# Fitting a minibinder to a Xanthomonas peptidase C39 domain

A largely helical protein surface poses a mixed chemical problem: aromatic rings invite nonpolar cover, while neighboring amides and charges need water or hydrogen-bond partners. A 92-residue minibinder faced such a site on a peptidase C39 domain-containing protein from Xanthomonas.

Target sequence: MRPLGMPPFHAGTSNDCGLHTIAALTGLAEADVVNGLGLTPDNIQYISQHGMTPDQFTWAITKFENSNVRHQRGSPQDLANALHELPNYEKIAIGMERHSGIGHLVAGMRQGEKLVIWDRQVNHVTEVKTREELLNYFNSHNVSSVQTWSRQ

Starting binder: NDEEEIEVDVDLSDDEFIEELSKLLEERYAVLRLDDSLYVMLEDGSLVALELEDGILKEYYMGNKENGPVNAEVKERFRRSLREIVEEIRNQ

Modelled complex:
């Protein structure tokens, strides 16, 4: 079950959730994301083994937006409020910092009354309609803090 | 603070220098330009910010919490490449 307006999923060769999230947001194949970023083979090897830090992800998404992006970090409650108010059809990258310290990145898009959350790395879609459902999603992932990247 | 600098010493406007620098760096590295700053991704995934101020190219090497400071060998290879590129621009 795929949300309307989201690009198709493609499994990439990378285990990095950051590259998968950019692919989800842009509709590009992962190889085209890599090419669009100008990543060298060393960059690809590093990211595949270690993932992207928030700074590396900000660098990457800024390059695709060709402008500054709005980057926010806060509690699950605060960011659930902001995400609940996301304008219709607006896309957003969502970073989930877990209590373990290991993070995960997913794509989000407002689609009418629902926010569609697309975890492209594991090819899973979650639809949430209320702030409480979004908080339950974060709680199910043991999230301690949330980050977002959106258009200015 | 992991900062370095290079005197540019070229007969170009700041914008012309940054544009040429970006073009030449893109032959070897992944580069992002925002206004008058360049952000370059190095072999170990670390980032360096380059800013031109009063004829001095400032280099800000960004470590991270998870991986620590920029790997010294990676930084030195980048600095060597950067110096070669600046010299190339001087000789144009």
């Amino acid at each position: 079950m795929r949300p309307l307006g989201m690009p198709p999923f493609h499994a990439g060769t990378s285990n990095d959730c950051g590259l998968h999230t950019i692919a989800a947001l842009t509709g590009l194949a992962e190889a085209d994301v890599v090419n669009g970023l100008g990543l060298t083979p060393d960059n690809i090897q590093y990211i595949s083994q270690h993932g992207m830090t928030p700074d590396q992800f900000t660098w990457a998404i800024t390059k695709f937006e060709n402008s500054n992006v709005r980057h926010q970090r806060g509690s699950p409650q605060d960011l659930a409020n902001a995400l609940h108010e996301l304008p219709n059809y607006e896309k957003i990258a969502i970073g989930m910092e877990r209590h373990s310290g290991i993070g995960h990145l997913v794509a989000g898009m407002r689609q009418g009354e629902k926010l569609v959350i697309w975890d492209r790395q594991v090819n899973h879609v979650t639809e949430v309609k209320t702030r409480e459902e979004l908080l339950n999603y974060f709680n199910s992932h043991n999230v301690s803090s949330v980050q977002t990247w959106s258009r200015q | 603070n992991d900062e370095e600098e290079i005197e540019v010493d070229v007969d170009l406007s700041d914008d012309e220098f940054i544009e040429e620098l970006s073009k030449l760096l893109e032959e070897r590295y992944a580069v992002l330009r925002l206004d008058d700053s360049l952000y370059v991704m190095l072999e170990d995934g670390s980032l360096v910010a380059l800013e031109l101020e009063d004829g001095i190219l400032k280099e800000y090497y960004m470590g991270n919490k998870e991986n620590g400071p920029v790997n010294a060998e990676v930084k030195e290879r980048f600095r060597r490449s950067l110096r070669e590129i600046v010299e190339e621009i001087r000789n144009q």

All structures, and every verdict on whether binding rose, fell or held, were computed rather than measured. Each mutant was made from the parent, meaning the best binder up to that point.

## 1. L32Q, E43Y and D44L

Binder strand residue L32 lay against target W59, T62 and K63. In a binder loop, E43 touched target D42, and D44 grazed target Y46. Computed binding went down sharply, and the parent was kept. No reliable bound arrangement emerged. A polar glutamine may have covered the tryptophan poorly, but the mutations' effects could not be separated.

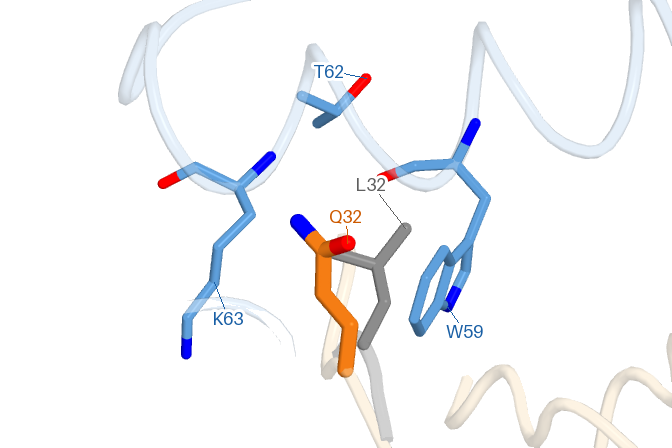
L32Q, with the old side chain gray, the new one orange, and target W59, T62 and K63 blue. In every panel, a dashed line is a polar contact in that particular model; the text counts only contacts that most of the models share.

## 2. L32T, E43D and N67G

Binder L32 and E43 received shorter side chains, while loop residue N67, hydrogen-bonded to target Y46, became glycine. This mutant was predicted to bind far more weakly and was dropped. Its placement was uncertain, though reduced nonpolar cover and a missing hydrogen bond were both plausible costs.

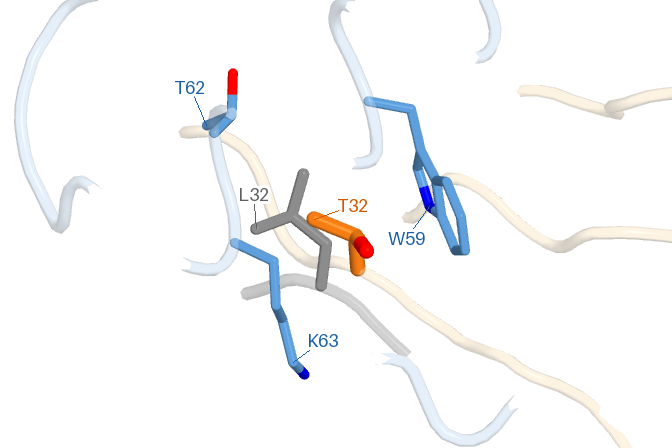
L32T beside target W59, T62 and K63.

## 3. Y29V

Binder loop residue Y29 had no consistent contact with the target. Computed binding was essentially unchanged, so the parent stayed. The valine brushed target T40, while binder M41 lost contact with target L39. Position 29 appeared peripheral.

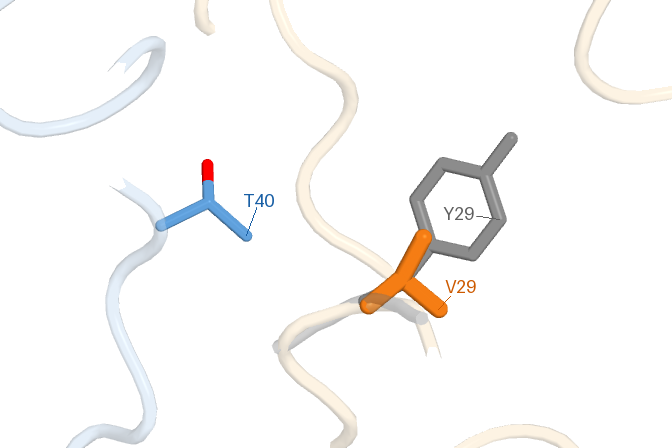
Y29V beside target T40.

## 4. L32I, M41I and N91K

Binder strand residues L32 and M41 both touched target W59, with M41 also meeting target L39, N43 and Q56. Binder helix residue N91 had no lasting contact. The modelled interface deteriorated badly, and the mutant was discarded without a dependable structure. Isoleucine is nonpolar but branches near the backbone, so side-chain shape may have mattered.

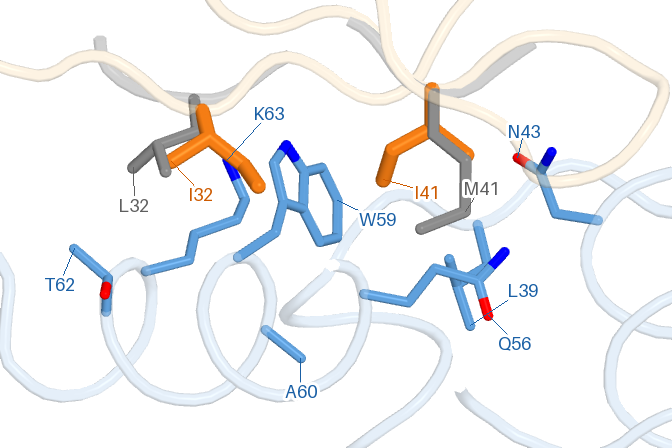
M41I and L32I overlaid on the parent's pose, near target L39, Q56, W59 and K63.

## 5. V31I, E43Q and D44F

Binder strand residue V31 made a backbone hydrogen bond with target K63, while E43 and D44 bordered target D42 and Y46. Predicted binding fell steeply, leaving the parent in place. Phenylalanine can stack against tyrosine, but there was no trustworthy complex to show such pairing or explain the loss.

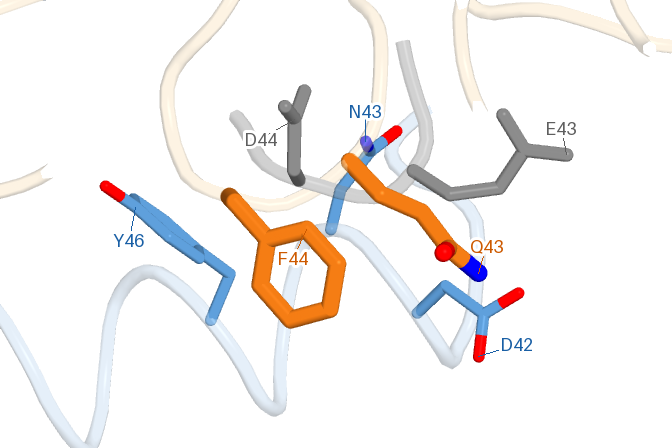
E43Q and D44F overlaid on the parent's pose, near target D42, N43 and Y46.

## 6. Y29T, L34N and N67I

Binder strand residue L34 rested on target T62 and S67, binder N67 hydrogen-bonded to target Y46, and Y29 had no regular partner. Much weaker binding was predicted, and the mutant was set aside with its position unresolved. Losing either leucine's packing or asparagine's hydrogen bond could have contributed.

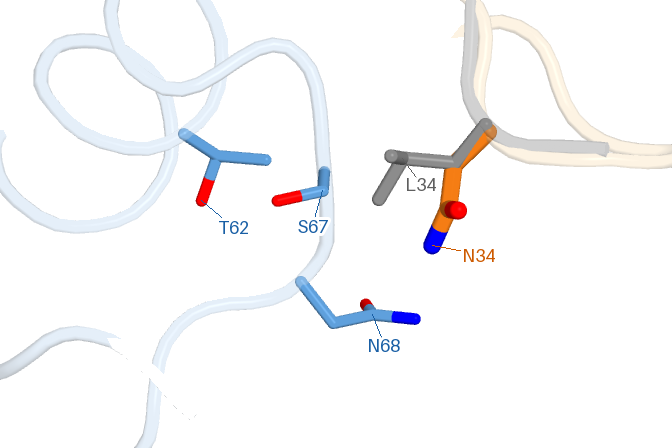
L34N overlaid on the parent's pose, near target T62, S67 and N68.

## 7. A30Q

Binder loop residue A30 sat against target G38 and W59. Computed binding went down, so alanine stayed. The mutant could not be placed reliably, but this lone mutation suggested that a space suited to a methyl group accepted a longer, polar chain poorly.

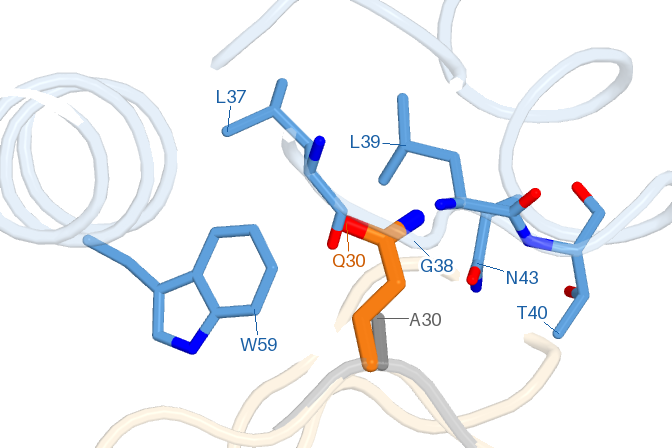
A30Q overlaid on the parent's pose, near target G38, L39 and W59.

## 8. Y29M, L42V and D44L

Binder strand residue L42 formed a backbone hydrogen bond with target N43. Binder D44 skimmed target Y46, and Y29 lacked a stable contact. The mutant was predicted to bind much more weakly and went no further. Backbone bonds need no particular side chain, and without a credible complex the cause remained unclear.

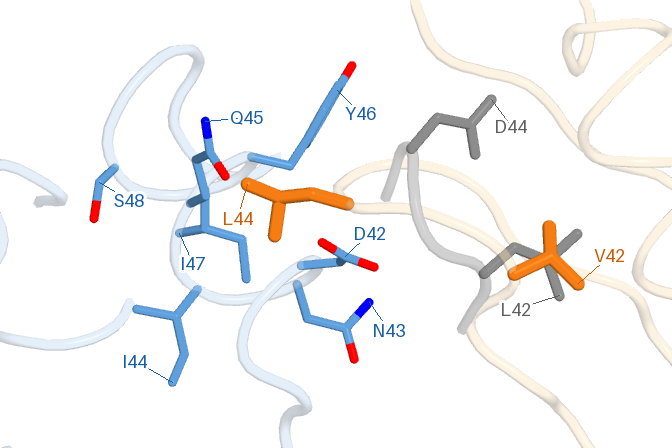
D44L and L42V overlaid on the parent's pose, near target D42, N43, Y46 and I47.

## 9. A30D, R33K and L34E

Binder A30 touched target G38 and W59, and binder L34 touched target T62 and S67. Its strand neighbor R33 made no persistent contact. A large drop in computed binding left the parent standing. No clear binding mode emerged, possibly because carboxylates are costly to strip of water at packed positions.

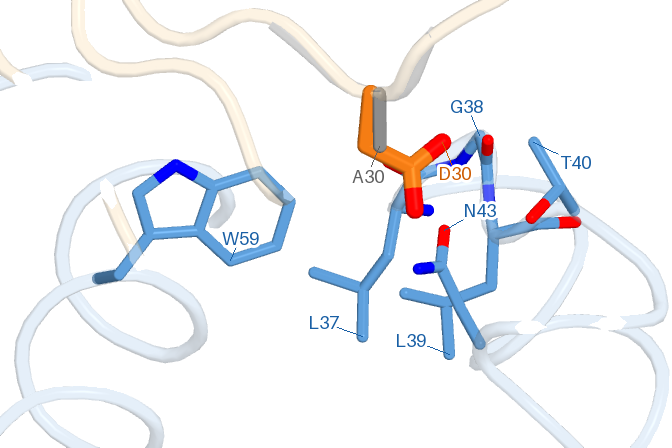
A30D overlaid on the parent's pose, near target G38, L39 and W59.

## 10. A30R, L32Q and L34V

Together, binder A30, L32 and L34 covered target G38, W59, T62, K63 and S67. The modelled interface deteriorated, and the parent was retained. The mutant's geometry was uncertain. Crowding by arginine or reduced nonpolar cover could have explained the decline.

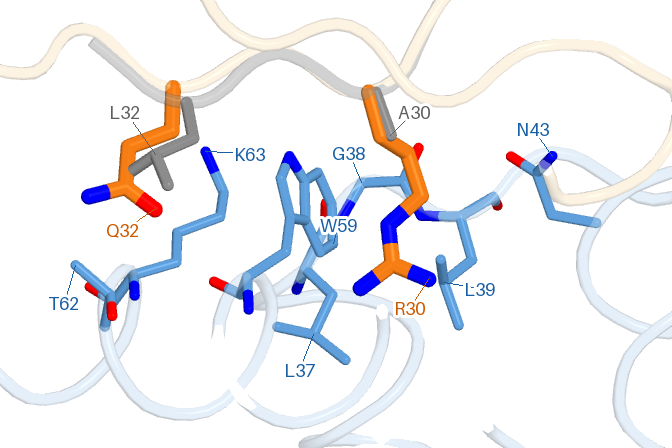
L32Q and A30R overlaid on the parent's pose, near target G38, W59, T62 and K63.

## 11. G45M

Binder strand residue G45 made a backbone hydrogen bond with target Q56. The mutant was predicted to bind far more tightly and became the parent. Methionine preserved that bond and settled against target N43, Y46, I47 and Q56, although binder M41 lost contact with target L39 and N43. The flexible, nonpolar chain probably filled space that glycine had left empty, shielding the tyrosine and isoleucine from water.

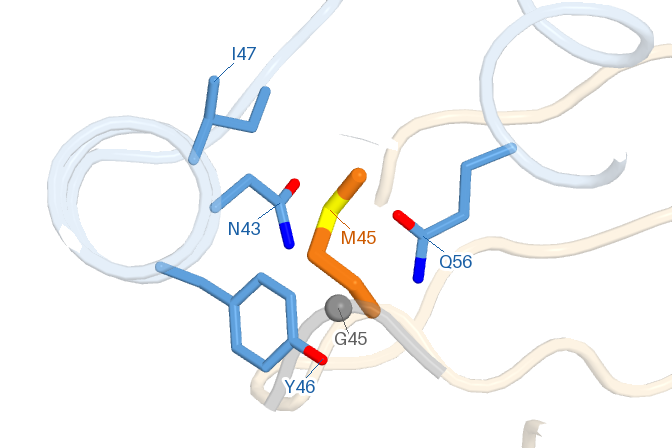
G45M among target N43, Y46, I47 and Q56.

## 12. E43P and K58I

Binder E43 lay against target D42, while binder strand residue K58 had no steady partner. Computed binding went up, and both mutations were carried forward.

P43 still touched target D42 and gained a backbone hydrogen bond with target N43, whereas I58 remained uninvolved. Binder Y39, L47 and Y61 picked up target M1, Q56 and P3, respectively, and binder N67 lost its bond to target Y46. Proline may have stiffened the loop and relieved repulsion between acids, but neither mutation was tested alone.

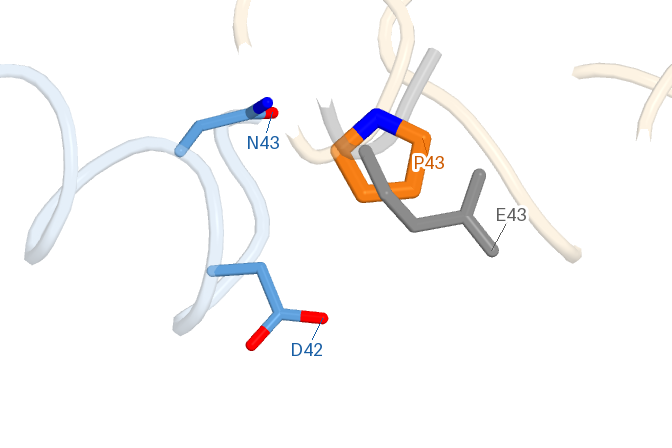
E43P beside target D42 and N43.

## 13. L47M, E59D and K65N

Binder strand residue L47 contacted target D55, Q56 and W59, and binder loop residue K65 met target Y46 and H50. Binder E59, on another strand, had no regular contact. The modelled interface improved, making this mutant the parent.

M47 touched only target W59, binder D59 and N65 made no lasting contacts, and binder Y61 released target P3. These losses did not explain the gain, and no single mutation could take credit.

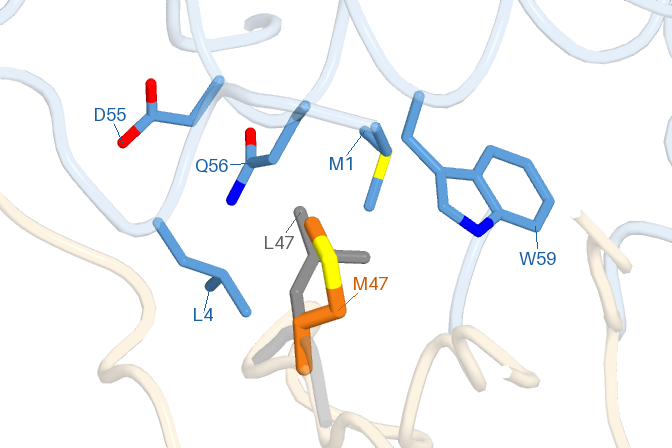
L47M near target M1, L4, D55, Q56 and W59.

## 14. V40G, M41R and D44T

Binder M41 now rested on target Q56 and W59, its strand neighbor V40 had no consistent target contact, and binder D44 grazed target Y46. Computed binding dropped steeply, and the parent stayed. No dependable complex emerged. Arginine may have buried a charge, or glycine may have loosened the strand.

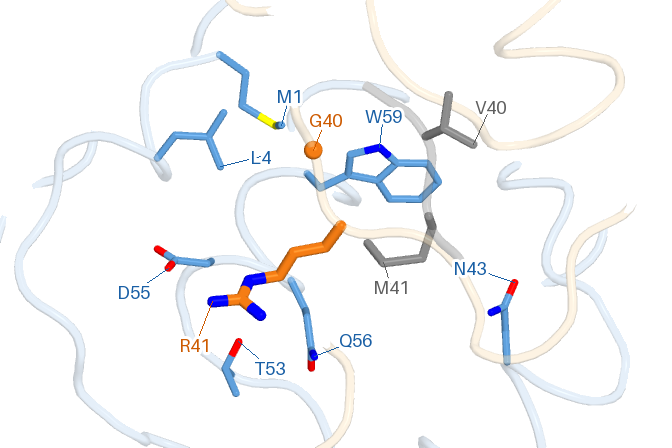
M41R and V40G overlaid on the parent's pose, near target N43, D55, Q56 and W59.

## 15. D44E

Binder D44, in glancing contact with target Y46, was lengthened by one methylene group. Weaker binding was predicted, so aspartate remained. Glutamate lay more fully against target Y46, but binder M41 lost target Q56. Extra contact at the edge may have disturbed packing nearby.

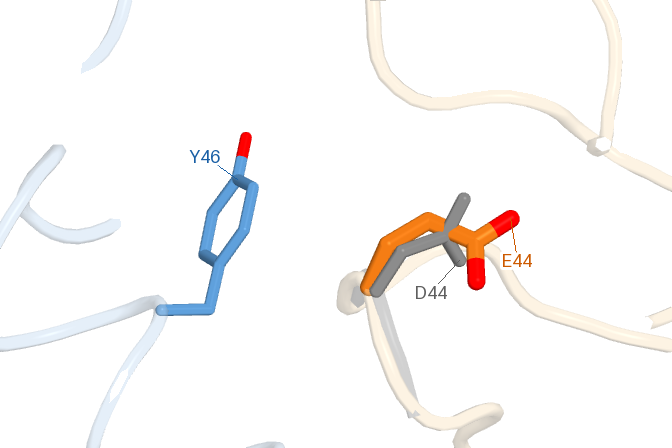
D44E beside target Y46.

## What the predictions favor at this site

The best design was mutant 13, carrying E43P, G45M, L47M, K58I, E59D and K65N. It was predicted to bind far more tightly than the starting binder, with a confidently modelled interface.

Final binder: NDEEEIEVDVDLSDDEFIEELSKLLEERYAVLRLDDSLYVMLPDMSMVALELEDGILIDYYMGNNENGPVNAEVKERFRRSLREIVEEIRNQ

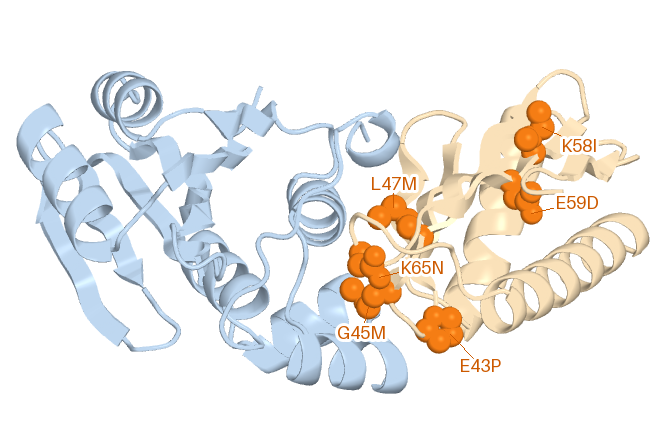
The final complex, with the target pale blue, the binder pale orange, and side chains differing from the start as orange spheres.

The predictions favored nonpolar cover around target W59, supplied by binder A30, L32, M41 and M47, with L34 extending over target T62 and S67. The clearest gain came from methionine at binder position 45, reaching target Y46 and I47. Backbone hydrogen bonds joined binder V31, Y39, L42 and M45 to target K63, W59, N43 and Q56, respectively. Binder N64 touched target Y46, and binder P43 touched target D42, although the proline's hydrogen bond was absent from the final model.

Single mutations favored keeping a small alanine at binder position 30 and aspartate over glutamate at 44. Polar, charged or beta-branched replacements at binder positions 32, 34 and 41 also looked best avoided, though that evidence came only from combined mutations.